# Nanobody mutations at the surface of a P-II protein

The target was nitrogen regulatory protein P-II from Rhodospirillaceae, one of a family of signalling proteins that regulate nitrogen metabolism.

Target sequence: MANLYPEKLITIITTSMLEERLVRVFHERGTSGYTIVPARGAGSRGEQTGMDFDANILVKVVLPADRMDPVLGDLKRLIGQGHHLTIYVGDVAVIRPEKFTKPFGA

Starting nanobody: DVQLVESGGGLVQPGGSLRLSCAYSGSGFRVLALDWYRQAPGKERELVAGIERFLGASADSTNYADSVKGRFTISRDSAKNTVYLQMNSLKPEDTAVYYCNAFVLRGGVIQAYWGQGTQVTVSS

Structure prediction before any mutation:
């Protein structure tokens, strides 16, 4: 039976101009994986509530819990440099094949 | 709708001290980081000091720009929803508008909020 492994999910909505910098963050911090998709429509125009008006990409990155804070620190640095990022954080369970490492009765 | 209000700026002589305050208000949020930035005329905004307690942290962590280490101290009083920047041994090059920035979690969303700034002028 496959086991569920707890991991963190970060979703980022921002300008496509940040794609390469974000990929470097993900590689340097040892994330589990990421997906980047183009983002258009209502997100690109934004709402008066402060939603990201300039979003060109939506990024989803899955990472171990101990990688979350270093990544958030790097994202905070980008915001401090004047970039606009909307960041969603959550908990996920990742399905992975179970490997037997010892016989029954351990 | 997190609101940030800076105070404590002013005119001070070189070698003097000031304490900046940033009061943050609103409901339903968790503060992950509070940073002080500064911007002098014609210069880019730069990080001065930060205090953070991200999602996996058990205690506050502080950081400082090299130019202020040993002279400035960031601290916070969570009961008063206020972050402070104690600035000692002030130099003319510390002259800038100082901004408070909050990295805030609400309902699974992280966003940054900025105050309007408080002027610090160090002159002889």
């Amino acid at each position: 039976m496959a086991n569920l492994y707890p991991e963190k999910l970060i979703t980022i909505i921002t300008t496509s101009m940040l794609e390469e910098r974000l990929v470097r963050v993900f590689h340097e911090r040892g994330t589990s994986g990421y997906t980047i998709v183009p983002a258009r429509g209502a997100g690109s125009r934004g709402e008066q509530t402060g939603m990201d008006f300039d979003a060109n990409i939506l990024v989803k990155v899955v990472l171990p819990a101990d990688r979350m804070d270093p990544v958030l620190g790097d994202l905070k640095r980008l915001i401090g440099q004047g970039h606009h990022l909307t960041i969603y954080v959550g908990d996920v369970a990742v399905i992975r094949p179970e490997k037997f490492t010892k016989p029954f009765g351990a | 709708d997190v609101q940030l209000v800076e105070s404590g700026g002013g005119l001070v002589q070189p070698g003097g001290s000031l304490r900046l305050s940033c009061a943050y208000s609103g409901s339903g949020f968790r503060v992950l980081a509070l940073d002080w930035y500064r911007q002098a005329p014609g210069k880019e905004r730069e990080l001065v000091a930060g205090i953070e307690r991200f999602l996996g942290a058990s205690a506050d962590s502080t950081n400082y720009a090299d130019s202020v280490k040993g002279r400035f101290t960031i601290s916070r009083d969570s009961a008063k929803n206020t972050v402070y920047l104690q600035m000692n041994s002030l130099k003319p090059e510390d002259t800038a508008v100082y901004y408070c920035n909050a990295f805030v979690l609400r309902g699974g969303v992280i966003q940054a909020y900025w105050g309007q700034g408080t002027q610090v002028t160090v002159s002889s």

Numbering runs sequentially along each chain and follows no antibody scheme. The target's site comprised a helix bearing D69, L72, K76 and I79, and a neighbouring strand bearing I87, Y88 and V89. In the starting design, which served as the first lead, CDR1 and CDR2 met the helix, while CDR3 touched both helix and strand. All structures and binding effects here were computed, and confirming them would take experiments.

## 1. D35L and G108R

This mutant came out far behind the starting design in the prediction. Binder D35, in CDR1, had formed a salt bridge with target K76, and G108, in CDR3, a backbone hydrogen bond with target V89. No reliable pose remained. Leucine cannot pair with lysine's charge, but either mutation could have been responsible.

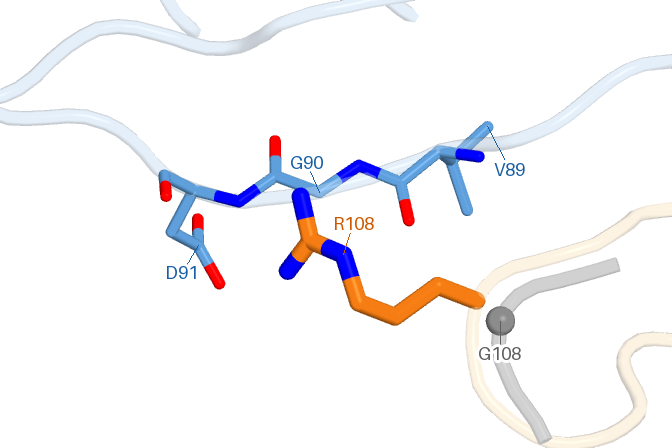
G108R laid onto the earlier pose, with the old residue gray, the new side chain orange and target V89, G90 and D91 blue. Each close-up shows one of several predicted models, with close polar atoms joined by dashes; a bond that most other predictions lack is treated as absent in the text.

## 2. F103W and V109N

Predicted binding was sharply reduced by these CDR3 mutations. Binder F103 had rested against target K76, I79 and I87, and V109 against target Y88. The mutant could not be placed with confidence. Tryptophan may have been too bulky, or asparagine too polar.

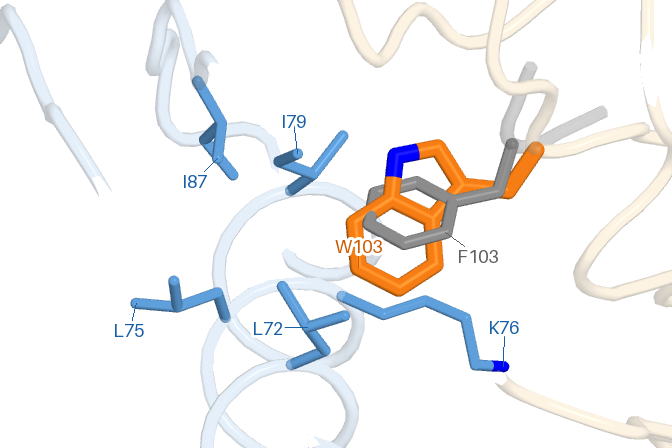
F103W among target L72, K76, I79 and I87.

## 3. L55K

The modelled interface deteriorated badly with L55K. This CDR2 leucine had touched target L72 while its backbone bonded to target D69. Lysine left no convincing pose, probably because a charge was poorly tolerated on that hydrophobic patch.

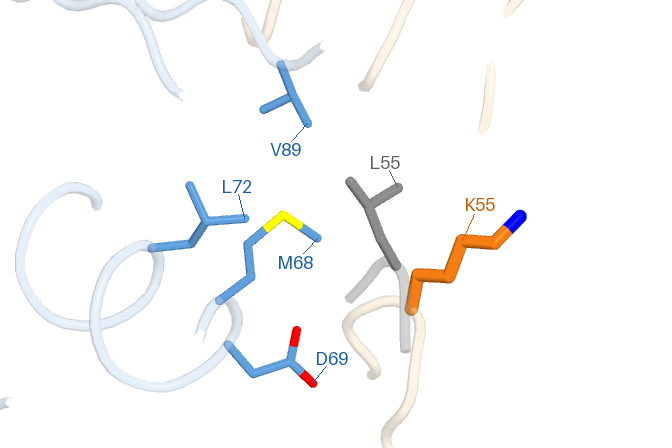
L55K near target M68, D69, L72 and V89.

## 4. F54M and G56Y

This CDR2 pair came out ahead in the prediction and became the current lead. Binder M54 retained phenylalanine's contacts with target D69, L72 and K76, giving up G73. Binder Y56 kept the backbone bond to target D69, added packing against M68 and D69, and hydrogen-bonded to K8. Tyrosine's reach offered a plausible explanation, although neither mutation was tested alone.

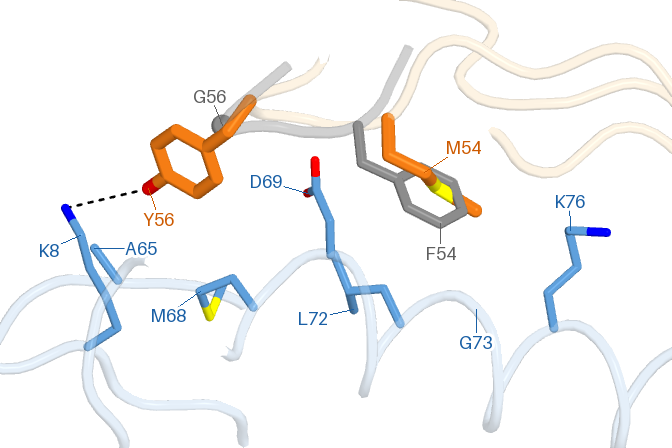
F54M and G56Y with target K8, M68, D69, L72 and K76.

## 5. D35N and G108R

By the score, this mutant was far inferior to the current lead. The binder's salt bridge to target K76 and backbone bond to V89 gave way to an uncertain pose. Asparagine resembles aspartate without the charge, which suggested that the charge mattered, but the accompanying arginine again clouded the comparison.

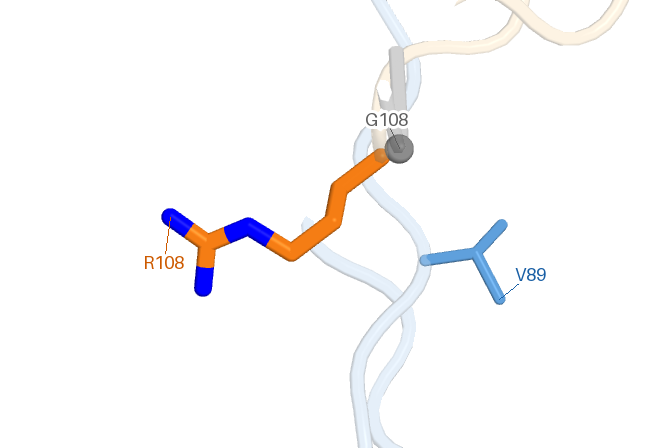
G108R beside target V89.

## 6. F103P and L105T

These CDR3 mutations greatly reduced predicted binding. Binder F103 had spanned the target's helix and strand, whereas L105 had only grazed target V89. No dependable pose emerged. Proline removed the aromatic ring and may also have distorted the backbone, though its effect was not isolated.

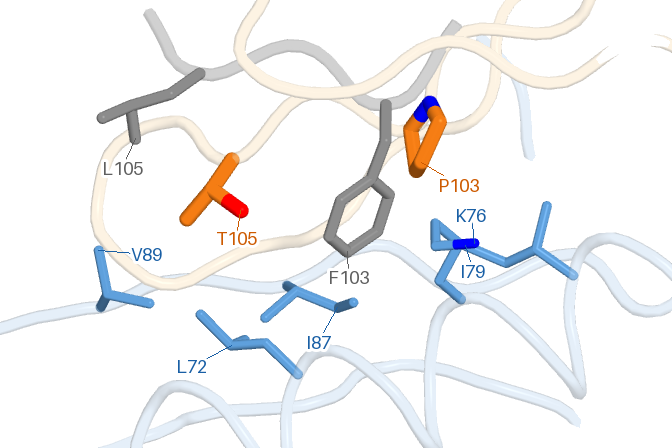
F103P and L105T laid onto the earlier pose, with target K76, I79, I87 and V89.

## 7. G108N

Predicted binding improved with G108N, which was carried forward. Like glycine, binder N108 made a backbone-to-backbone hydrogen bond with target V89, so the contacts did not explain the gain.

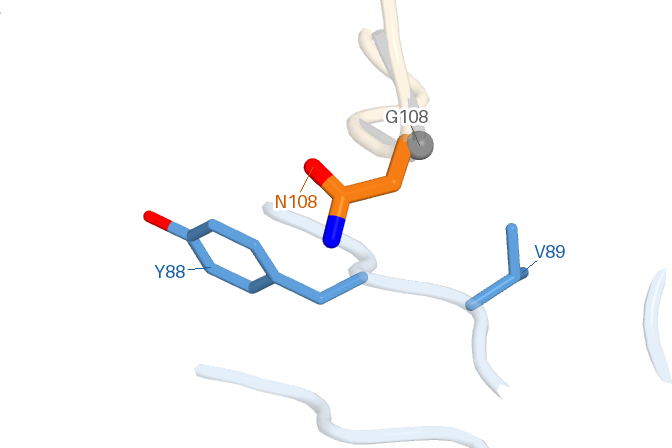
G108N beside target Y88 and V89.

## 8. Y56H and F103M

This mutant finished about level in the prediction, and the current lead stayed. Binder H56 lost the hydrogen bond to target K8 but gained one to D69. Binder M103 touched only target K76, where phenylalanine had also reached L72, I79 and I87. Both mutations may have been mild, or their effects may have cancelled.

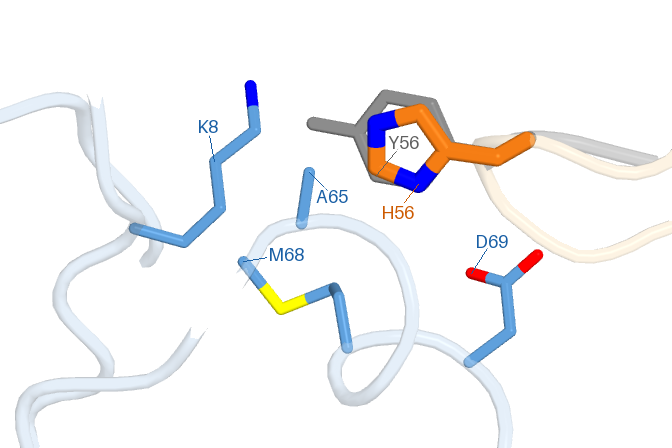
Y56H with target K8, A65, M68 and D69.

## 9. L55Y

Predicted binding was essentially unchanged by L55Y, so the mutant was set aside. Tyrosine kept leucine's contacts with target D69 and L72 and extended to M68 and V89, while binder Y56 reached target A65. However, binder E52 lost its salt bridge to target K76, and F103 lost touch with target L72. The gains and losses apparently balanced.

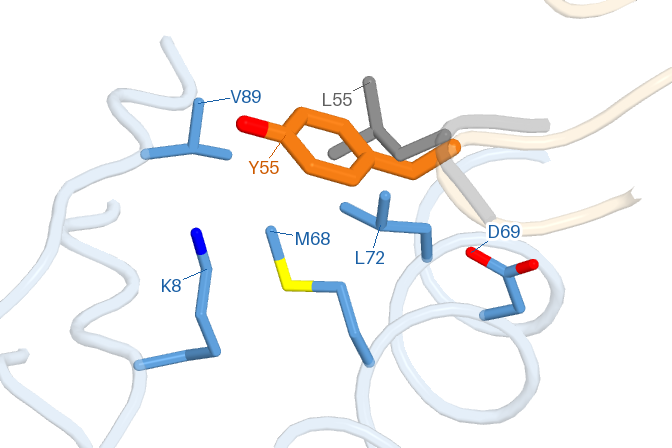
L55Y among target M68, D69, L72 and V89.

## 10. L55Y and A112G

The combination was superior by the score and became the current lead. Binder Y55 again covered target M68, L72 and V89, and the E52 salt bridge was again lost. Binder Y56 gained packing against target K8 and A65, as did I110 against target V89. In CDR3, G112 only brushed target I79, which alanine had packed against.

Since L55Y alone had made little difference, A112G appeared to supply the advantage in this background. Removing a methyl group may have let neighbouring residues settle closer.

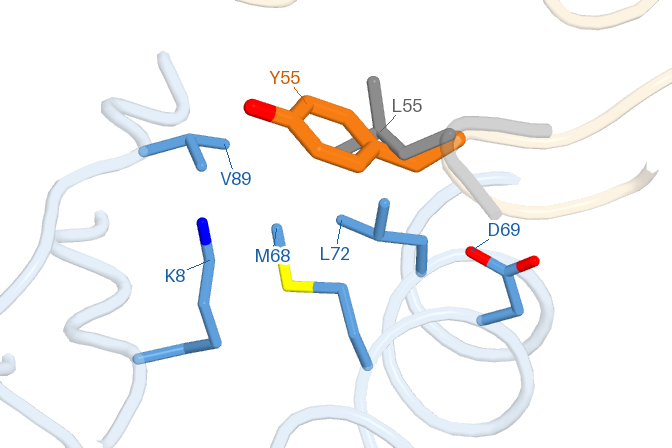
L55Y with target K8, M68, D69, L72 and V89.

## 11. G112T

G112T fell far behind in the prediction. Threonine restored packing against target I79, but binder F103 lost its hold on target L72 and I79, and Y56 its packing against target D69. The local gain seemed to displace more valuable contacts.

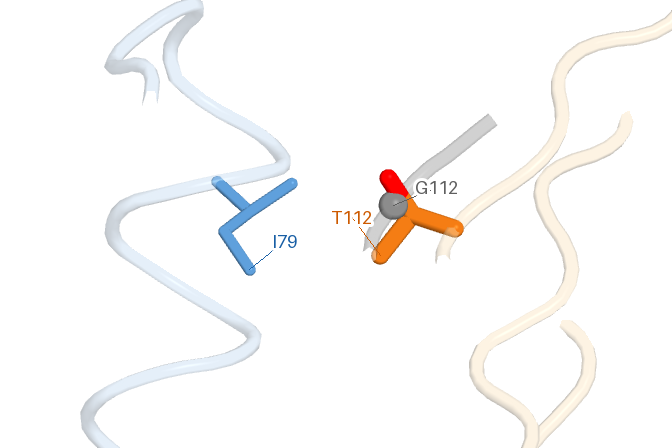
G112T beside target I79.

## 12. M54V

With M54V, the modelled interface deteriorated severely. The binder's methionine had lain along target D69, L72 and K76, and valine yielded no trustworthy pose. Phenylalanine and methionine had both fitted here, so a short, beta-branched side chain probably lacked the necessary reach.

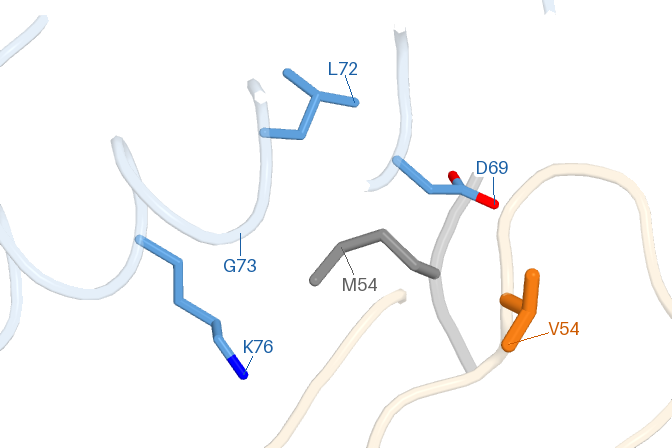
M54V near target D69, L72, G73 and K76.

## 13. D35P

On its own, D35P was far inferior by the score. It removed the binder's salt bridge to target K76 and left the pose unresolved. This isolated position 35 as important, although proline could have disturbed the backbone as well as removing the charge.

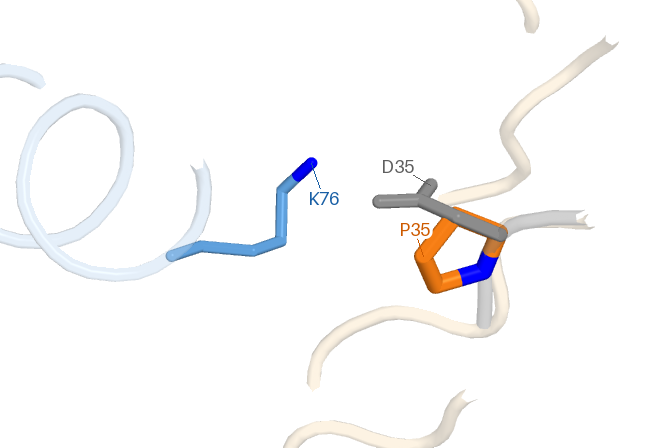
D35P laid onto the earlier pose, beside target K76.

## 14. N101S and G112D

Predicted binding was much reduced by this CDR3 pair. Binder N101 had skimmed target I79 and G80, whereas serine found no lasting contact. The pose shifted, and binder D112 traded glycine's light touch on target I79 for a salt bridge with R96. Binder M54 lost target K76, and Y55 lost target L72 and V89. The new charge pair apparently could not repay the lost packing.

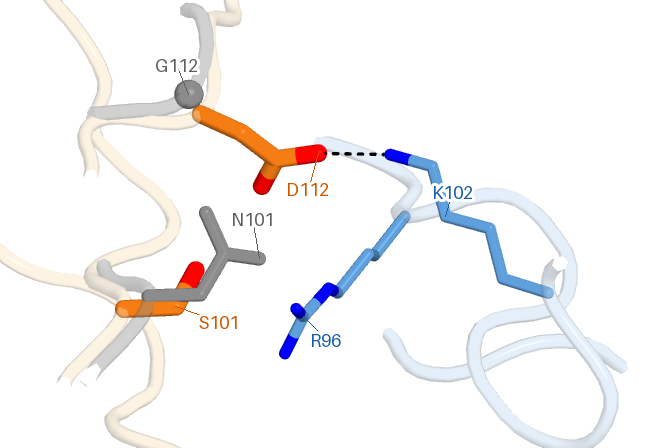
G112D and N101S with target R96 and K102, the old binder laid onto the new pose.

## 15. Y56N and I110D

This mutant came out far behind in the prediction. Binder Y56 had engaged target K8, A65, M68 and D69. In CDR3, I110 had nestled against target L72, I87 and V89, with a backbone bond to I87. No credible pose survived. Burying aspartate among hydrophobic residues was probably costly, though losing the tyrosine ring may have contributed.

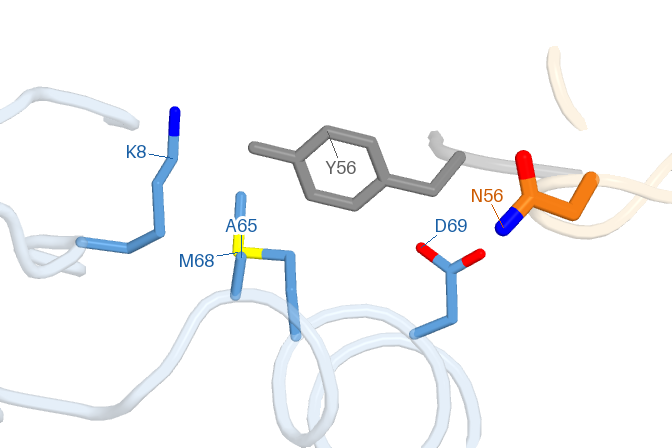
Y56N laid onto the earlier pose, with target K8, A65, M68 and D69.

## 16. Y56I and N108D

The modelled interface deteriorated with this pair, though less drastically. Binder I56 still touched target A65, M68 and D69 but no longer reached K8. Binder D108 kept the backbone bond to target V89, and E52 regained its bridge to target K76. The lost K8 contacts or the added charge could have been to blame, although the earlier H56 mutant had tolerated losing the K8 hydrogen bond.

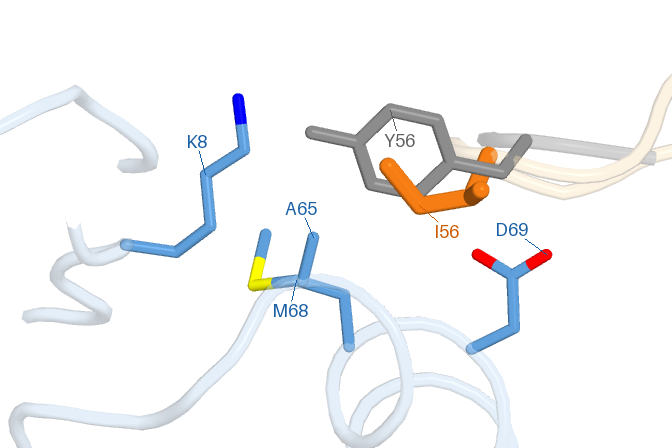
Y56I with target K8, A65, M68 and D69.

## 17. G112K

By the score, G112K was far inferior. Glycine had sat lightly against target I79, and with lysine the binder had no well-defined placement. Together with the threonine and aspartate mutants, this suggested little room for a side chain.

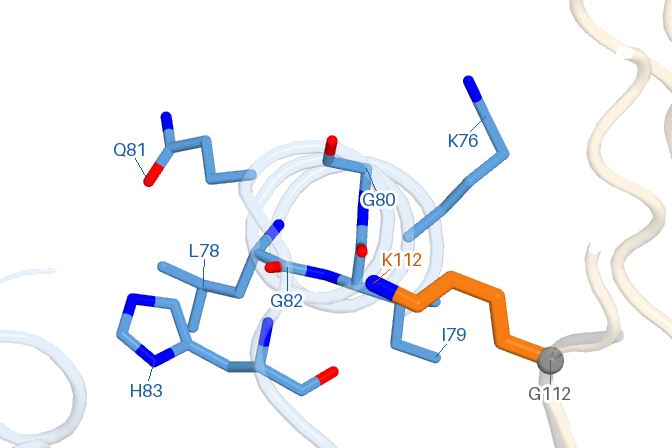
G112K laid onto the earlier pose, near target K76, I79, G80 and H83.

## 18. D35M

D35M sharply reduced predicted binding. The binder lost its salt bridge to target K76, and no reliable pose was found. Methionine lacks proline's backbone constraints, so the missing charge became the simplest explanation shared by all the replacements of D35.

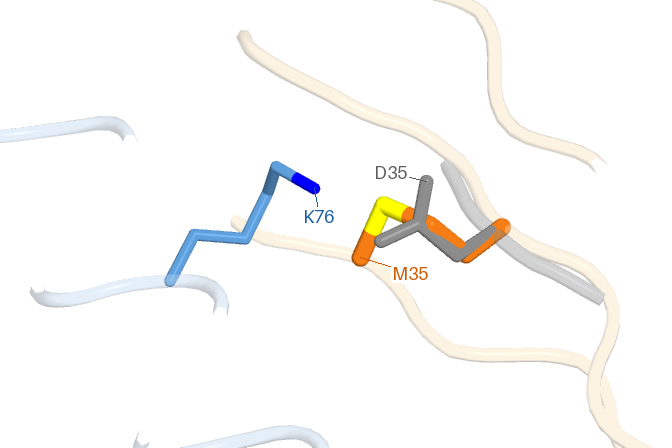
D35M laid onto the earlier pose, beside target K76.

## The final design and what the target favored

Mutant 10 was the best design, far ahead of the start in the prediction and with a confidently modelled interface. It carried F54M, L55Y, G56Y, G108N and A112G.

Final sequence: DVQLVESGGGLVQPGGSLRLSCAYSGSGFRVLALDWYRQAPGKERELVAGIERMYYASADSTNYADSVKGRFTISRDSAKNTVYLQMNSLKPEDTAVYYCNAFVLRGNVIQGYWGQGTQVTVSS

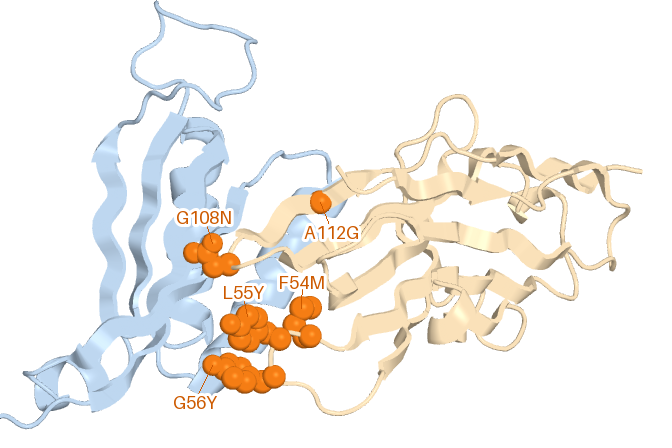
The final complex, with the target pale blue, the binder pale orange and the side chains that differ from the start as orange spheres.

The predictions favored a binder with aspartate at 35 facing target K76. In CDR2, they favored a long hydrophobic side chain at 54 and aromatic rings at 55 and 56, covering the helix around target M68 and L72 while the loop's backbone bonded to target D69.

In CDR3, the preferred design placed hydrophobic F103 and I110 between the target's helix and strand, with backbone bonds from N108 and I110 to target V89 and I87. Glycine suited binder position 112 best. The predictions argued against removing the charge at 35, shortening 54, introducing charge at 55 or probably 110, and adding bulk at 112, even when that bulk made a contact of its own.